Biochemist: A tryptophan stands out among the mostly small and aliphatic residues of this site. It belongs to our target, a DUF397 domain-containing protein from Actinomycetes, and the binder is a nanobody.

Target: MRENVEFECGRSGEWRVSSFCQPGSCVEVKITPAGVLVRDSKVDAGPVLVFTDEEWIVFIAGVRAGEFDIG

Starting nanobody: QVQLVESGGGSVQAGGSLRLSCAASGTINSSYLVGWFRQAPGKEREGVAALYESVGLIYYADSVKGRFTVSLDNAKNTVYLQMNSLKPEDTALYYCAATNSRLFALSDEESYDYWGQGTQVTVSA

In silico complex, binder last:
């Protein structure tokens, strides 16, 4: 098993995708002490956006409330 | 306004080492993405190394991995590029660059807002 789980998830975080994501078509998120990073999984070393913790918390609240549902 | 001035370039034999420095005249800290680019004669400028320390991102071009190291000294407001095991193919004009933009790609020169004038590195066979 993964004795490295705390190293991948712990200090600076790892790039993560939703467990619901289809292979090769994912929003990737990296959570760090200095902000939340977001990128497109389809573009290796592609553009990254940085958000504050507060911005991310509010965004997730909106997601949970269905504010960004496509249909 | 940030101004960047590179130094430390020069001529060296293959296998040698050089350390480039990039002094900033404004505030550059761990919340800046800093990077090094190079342009060889007749070629397009390419990303060499980049560091975004506060979010734990680092980039090295495949051609320099294991030989070059980028670092930032916050106290001295200076970016470094340590270049070891130099090859003739490393001959180029080296540029320091920086940005605090919330949108960036590590090796994409269009992501960087502030640029130095460049310092020449020449590696002889």
């Amino acid at each position: 098993m993964r004795e490295n789980v705390e190293f991948e998830c712990g200090r600076s975080g790892e790039w993560r995708v939703s467990s619901f994501c289809q292979p090769g078509s994912c929003v990737e998120v990296k959570i760090t002490p200095a902000g939340v990073l977001v990128r497109d999984s389809k573009v290796d070393a592609g553009p990254v956006l940085v958000f504050t913790d507060e911005e991310w918390i509010v965004f997730i609240a909106g997601v949970r409330a269905g504010e960004f549902d496509i249909g | 306004q940030v101004q960047l001035v590179e130094s430390g370039g020069g001529s060296v034999q293959a296998g040698g080492s050089l350390r480039l420095s990039c002094a900033a005249s404004g505030t550059i800290n761990s919340s800046y993405l800093v990077g090094w680019f190079r342009q060889a004669p007749g070629k397009e400028r390419e990303g060499v190394a980049a560091l975004y320390e506060s979010v734990g991102l680092i980039y090295y071009a495949d051609s320099v991995k294991g030989r070059f190291t980028v670092s930032l000294d916050n106290a001295k407001n200076t970016v470094y590029l340590q270049m070891n095991s130099l090859k003739p193919e490393d001959t180029a004009l080296y540029y320091c660059a920086a940005t605090n933009s919330r949108l960036f790609a590590l090796s994409d020169e269009e992501s960087y807002d502030y640029w130095g004038q460049g310092t020449q590195v020449t590696v002889s066979a």

How do they meet?

Structural biologist: No binding has been measured, so every structure and outcome here is a computed prediction. Numbering runs sequentially along each chain, and the tryptophan is target W15. In the binder's CDR2, the V55 and G56 backbones hydrogen-bond to target K30, while V55 and L57 rest on target L37. In CDR3, R102, L103 and F104 lie along the target's V48, L49 and V50.

Biochemist: Should I expect the binder mutations L57E/F104Y to boost binding?

Structural biologist: Yes, a boost is predicted, and this becomes the current lead. L57 only rested against target K30 and L37. E57 keeps the L37 contact, forms a salt bridge with K30, and both touches and hydrogen-bonds to W15. Y104 retains the phenylalanine's backbone bond to target V48 and its packing on V48 and V50. The glutamate's polar partners are the likelier explanation, though the mutations arrive together.

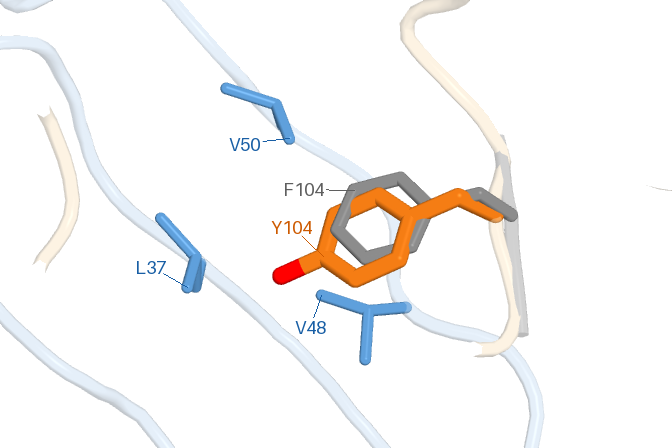
F104Y beside target L37, V48 and V50, with the old side chain gray, the new one orange and target residues blue. Dashes in these pictures mark polar contacts in a single prediction; the text counts only contacts that most of the models share.

Biochemist: With S54G/V55G, would you call the result a stronger or weaker binder?

Structural biologist: Neither; it is predicted to be comparable, so the lead stays. Position 55 loses its packing on target L37 but keeps its backbone bond to K30. Where S54 only grazed target T32 and A34, G54 makes backbone hydrogen bonds to both, and binder Y52 settles against A34. Those gains may offset the missing valine.

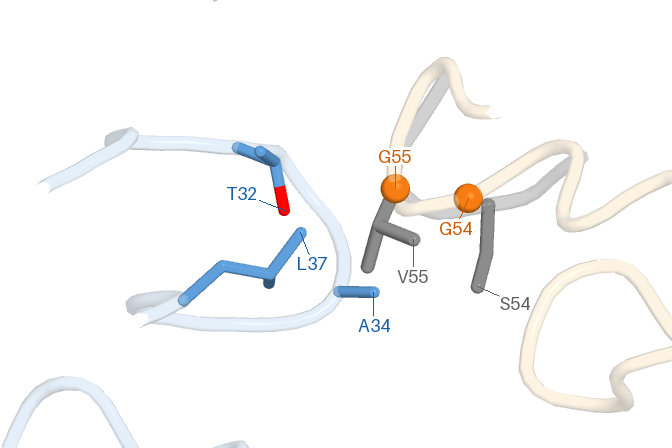
S54G and V55G near target T32, A34 and L37.

Biochemist: Would L103E/Y104I bind better or worse than the current lead?

Structural biologist: Far worse, by prediction, with no reliable placement on the target. L103 lay against target L49, and Y104 covered V48 and V50. A charge beside that greasy strand and the loss of the ring could each be costly.

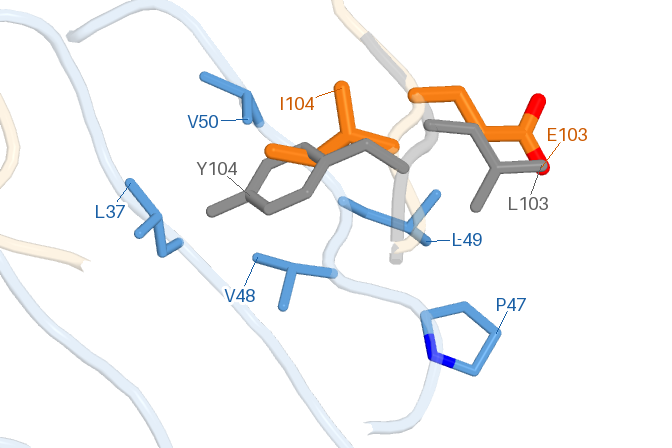
L103E and Y104I with target L37, P47, V48, L49 and V50.

Biochemist: Is S101P/R102H likely to improve binding?

Structural biologist: Yes, an improvement is predicted, making this the current lead. H102 keeps the backbone-to-backbone bond with target V50, but gives up the arginine's additional bond there and its salt bridge to target E55. P101 only brushes V50, where serine had no steady contact. The contacts don't explain the gain; proline may stiffen CDR3 in a useful shape.

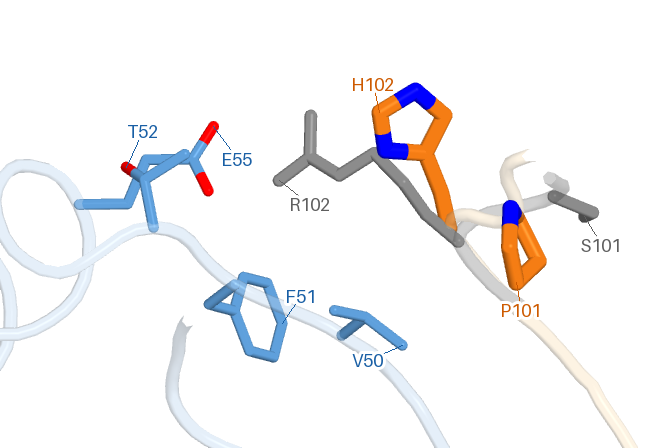
S101P and R102H near target V50, F51, T52 and E55.

Biochemist: Does Y52F/S54W/H102M make a stronger or weaker binder?

Structural biologist: Much weaker, in a prediction that finds no convincing arrangement. Binder Y52 and S54 had only glancing contacts, and H102 bonded to target V50 through its backbone. Tryptophan might crowd target T32 and A34, but no single mutation can be blamed.

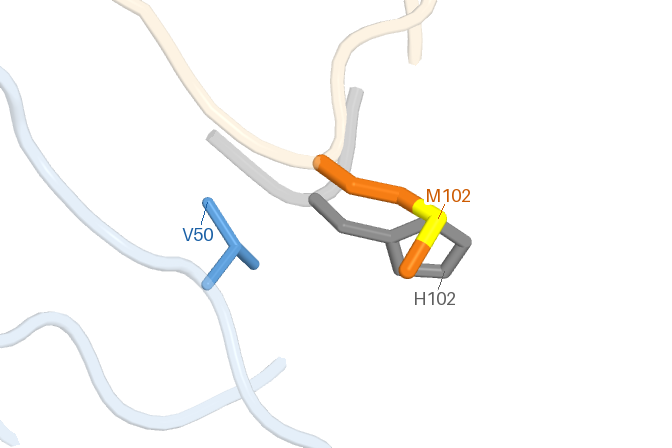
H102M beside target V50.

Biochemist: Would V55Q/P101Y fare better or worse than the current lead?

Structural biologist: Far worse is the expectation, and the binding position becomes uncertain. In the lead, V55 nestles against target T32 and L37, where a polar amide may fit poorly. Tyrosine also removes any backbone restraint that P101 supplies.

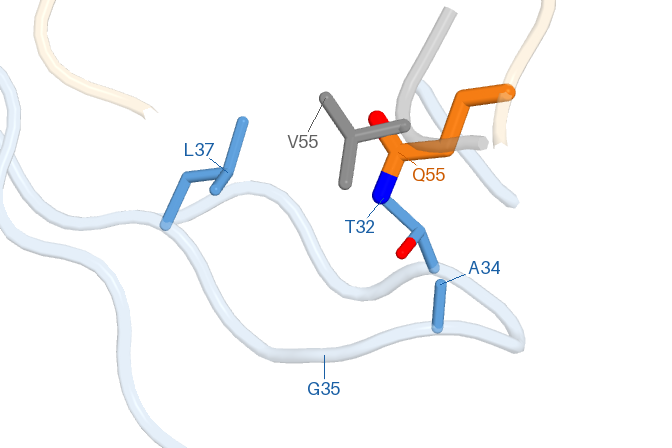
V55Q laid onto the earlier design's pose, with target T32, A34, G35 and L37.

Biochemist: Should I expect a boost from G56A/Y104D?

Structural biologist: No, expect a steep decline, with no dependable complex. G56 bonded to target K30 through its backbone, perhaps in a conformation that favors glycine. Aspartate replaces the ring on target V48 and V50 with a charge that would be costly to bury.

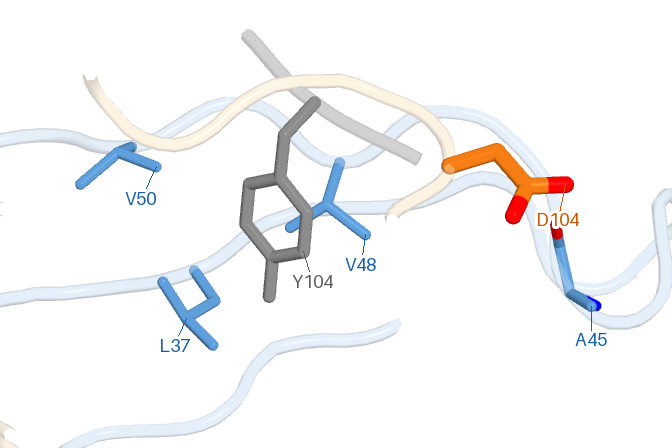
Y104D laid onto the earlier design's pose, with target L37, A45, V48 and V50.

Biochemist: Would you call V55G/Y104G stronger or weaker?

Structural biologist: Much weaker, as modelled, and it finds no definite seat. The side chains on target T32 and L37 and on V48 and V50 both disappear. Glycine at 55 was tolerated earlier, which points toward the loss of Y104, although that earlier candidate also had G54.

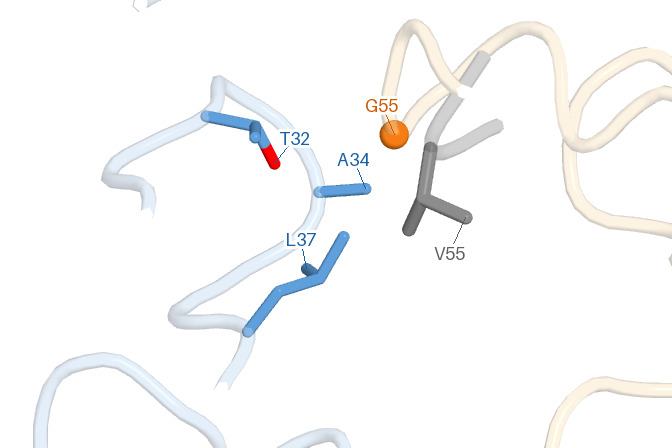
V55G near target T32, A34 and L37.

Biochemist: Would V55Y/P101Y bind better or worse than the current lead?

Structural biologist: The prediction is far worse, though it still docks. Y55 keeps the backbone bond to target K30 and the L37 contact, trading T32 for A34 and V50. Y101 loses the proline's light touch on V50. These contacts don't account for such a drop; losing the proline or accommodating the hydroxyl at 55 might.

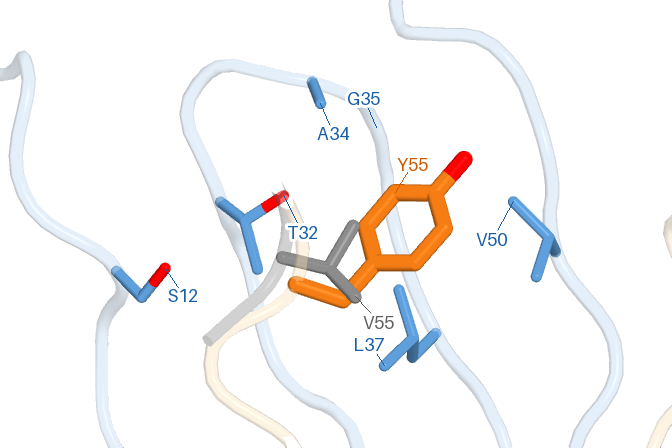
V55Y among target S12, T32, A34, G35, L37 and V50.

Biochemist: Can I expect P101M/L103M to strengthen binding?

Structural biologist: No, a large decline is predicted, without a trustworthy pose. In the lead, L103 rests on target P47 and L49. Methionine is also hydrophobic, so the trouble may be flexibility, as both a proline and a branched side chain give way to floppy ones.

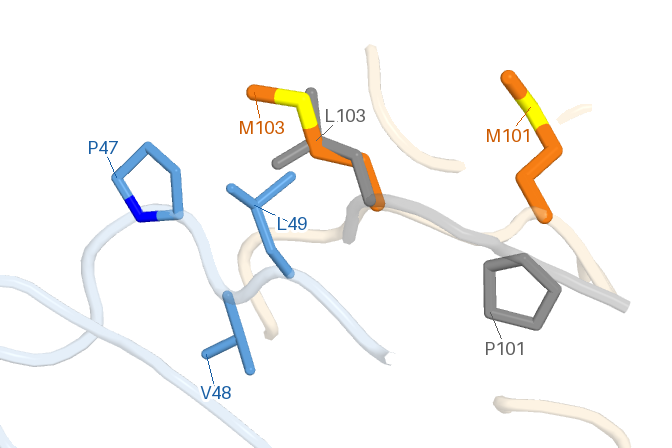
P101M and L103M near target P47, V48 and L49.

Biochemist: Is P101A/Y104N/A105G a stronger or weaker binder?

Structural biologist: Far weaker by prediction, with its placement unresolved. Binder A105 only skimmed the target's A45, G46 and P47. Alanine for proline and glycine for alanine probably loosen CDR3, while asparagine offers a poor substitute for the ring on target V48 and V50.

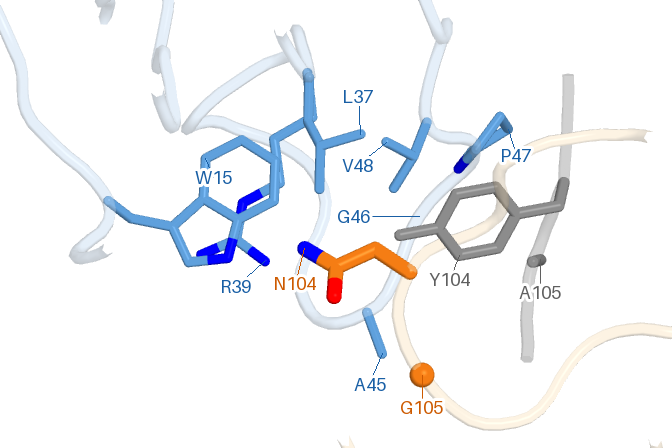
Y104N and A105G laid onto the earlier design's pose, with target W15, L37, R39, A45, G46, P47 and V48.

Biochemist: How would V55I/E57Y compare with the current lead, better or worse?

Structural biologist: Far worse, according to a prediction that cannot place it securely. Isoleucine is a modest change against target T32 and L37. Tyrosine, however, cannot reproduce the glutamate's salt bridge to K30 and may disturb the bond to W15, so I suspect position 57.

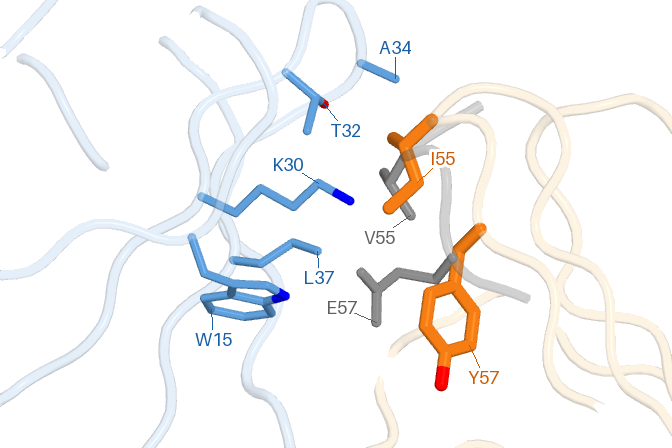
V55I and E57Y laid onto the earlier design's pose, with target W15, K30, T32, A34 and L37.

Biochemist: Should S54E/L103S/Y104N give a boost?

Structural biologist: No, expect a sharp fall and no credible docking. Polar side chains replace those covering target P47 through V50, plausibly removing the hydrophobic hold of CDR3. Any effect of the new charge near target T32 and A34 cannot be separated from that.

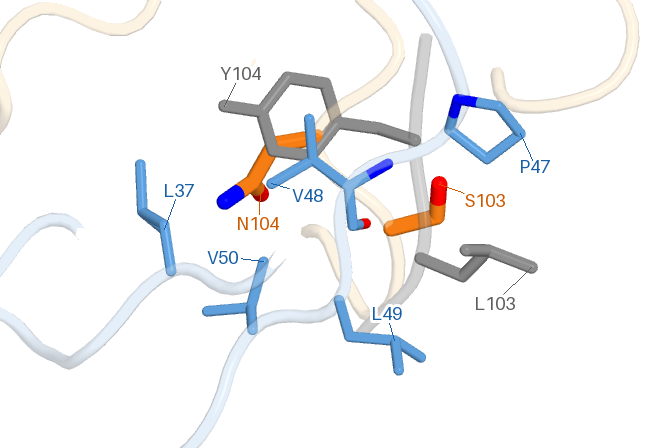
L103S and Y104N laid onto the earlier design's pose, with target L37, P47, V48, L49 and V50.

Biochemist: With Y52F/V55F/L103I, is the binder stronger or weaker?

Structural biologist: Stronger, as predicted, and it becomes the current lead. F55 keeps the valine's backbone bond to target K30 and its contacts with T32 and L37, then spreads onto A34, G35 and V50. F52 still just grazes V50, and I103 sits on P47 and L49 as leucine did. The broader nonpolar coverage at 55 is the likeliest cause, though it isn't isolated.

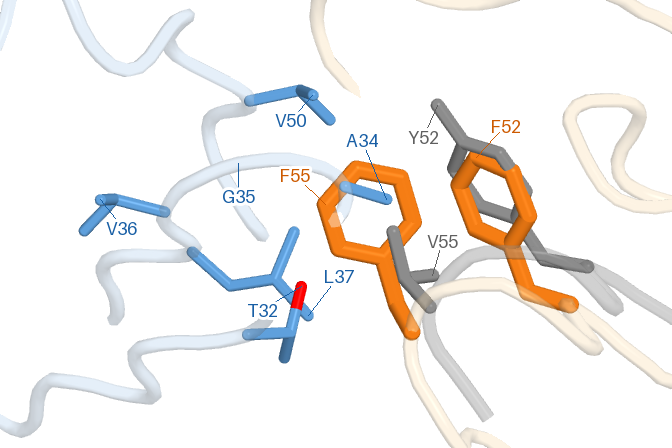
Y52F and V55F with target T32, A34, G35, V36, L37 and V50.

Biochemist: Would A105T/L106W bind better or worse than the current lead?

Structural biologist: Better, in the prediction, so it takes over as lead. T105 brushes target P47 as well as the A45 and G46 that alanine reached. W106 just meets A45, where leucine had no lasting contact. Such faint contacts explain little, and the effect may lie in the shape of CDR3.

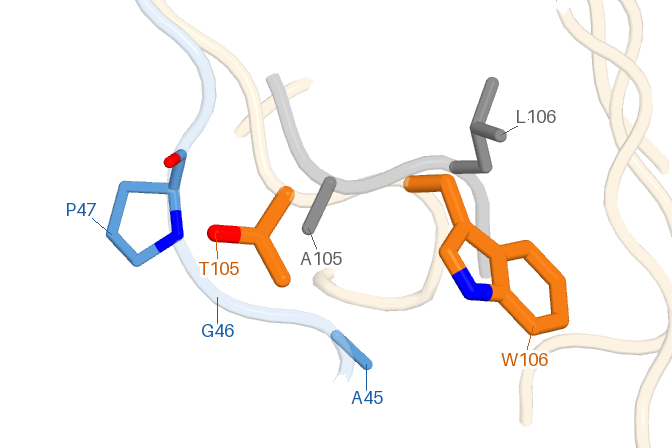
A105T and L106W beside target A45, G46 and P47.

Biochemist: Should I expect Y104F/W106V to boost binding?

Structural biologist: No, expect a decline. F104 preserves the backbone bond to target V48 and the packing on V48 and V50. V106 loses the light contact with A45, while binder T105 presses closer to G46. The tyrosine's hydroxyl or the tryptophan's bulk may matter in ways these contacts don't reveal.

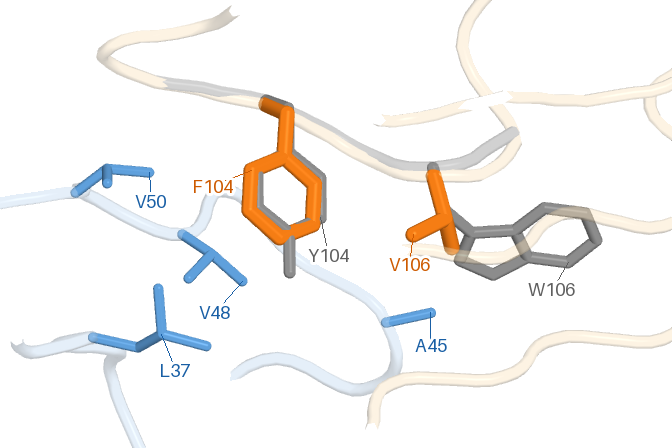
Y104F and W106V near target L37, A45, V48 and V50.

Biochemist: Would you call F55Y/P101R/Y104F stronger or weaker?

Structural biologist: Much weaker by prediction, although it remains docked. Y55 loses target T32, keeps the other contacts and gains a hydrogen bond to the S12 backbone. R101 grazes V50 as proline did, and F104 matches the tyrosine's contacts. The drop is hard to trace to the interface. Both candidates with Y55 also lack P101, so those effects stay entangled.

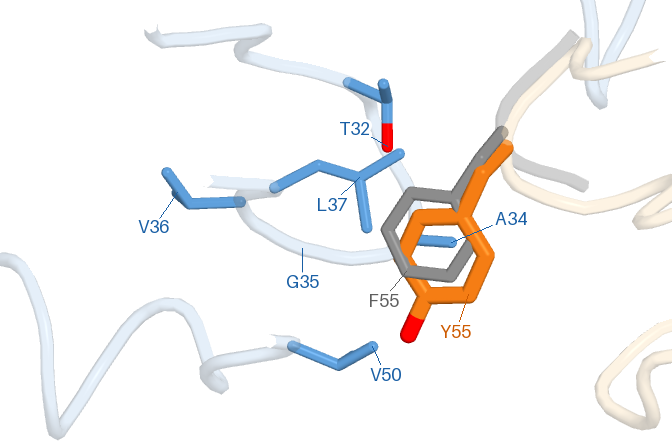
F55Y among target T32, A34, G35, V36, L37 and V50.

Biochemist: Which design comes out best overall?

Structural biologist: The one carrying Y52F/V55F/L57E/S101P/R102H/L103I/F104Y/A105T/L106W. It is predicted to bind far better than the starting nanobody, with a confidently modelled interface.

Its sequence: QVQLVESGGGSVQAGGSLRLSCAASGTINSSYLVGWFRQAPGKEREGVAALFESFGEIYYADSVKGRFTVSLDNAKNTVYLQMNSLKPEDTALYYCAATNPHIYTWSDEESYDYWGQGTQVTVSA

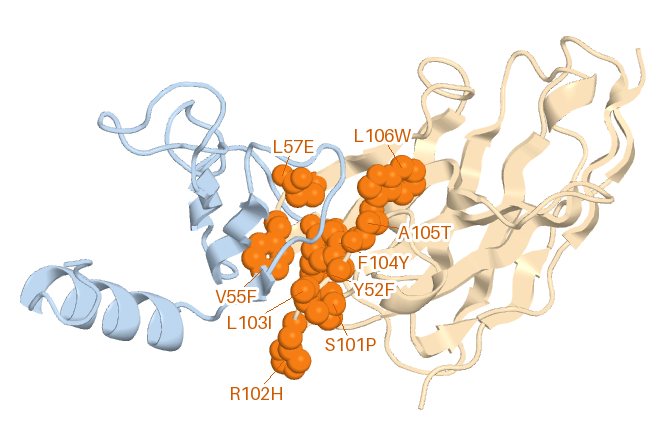
The final complex, with the target pale blue, the binder pale orange and side chains that differ from the start as orange spheres.

Biochemist: So what does this target want from a binder?

Structural biologist: The predictions favor hydrophobic coverage held in place by hydrogen bonds. In CDR2, that means phenylalanine at 55 over target T32, A34, G35, L37 and V50, glycine at 56 with its backbone bond to K30, and glutamate at 57 to engage K30 and W15.

In CDR3, they favor backbone pairing from binder 102 and 104 to target V50 and V48. Histidine serves at 102, without the arginine's salt bridge. Position 103 suits a branched hydrophobe against P47 and L49, and 104 an aromatic ring, preferably tyrosine, on V48 and V50. P101, T105 and W106 accompany predicted gains despite little contact, perhaps by shaping the loop.

They argue against polar or charged side chains at 103, losing the ring at 104, replacing P101 or E57, and tyrosine or glutamine at 55. Every candidate changed several residues, so these preferences are inferred from combinations.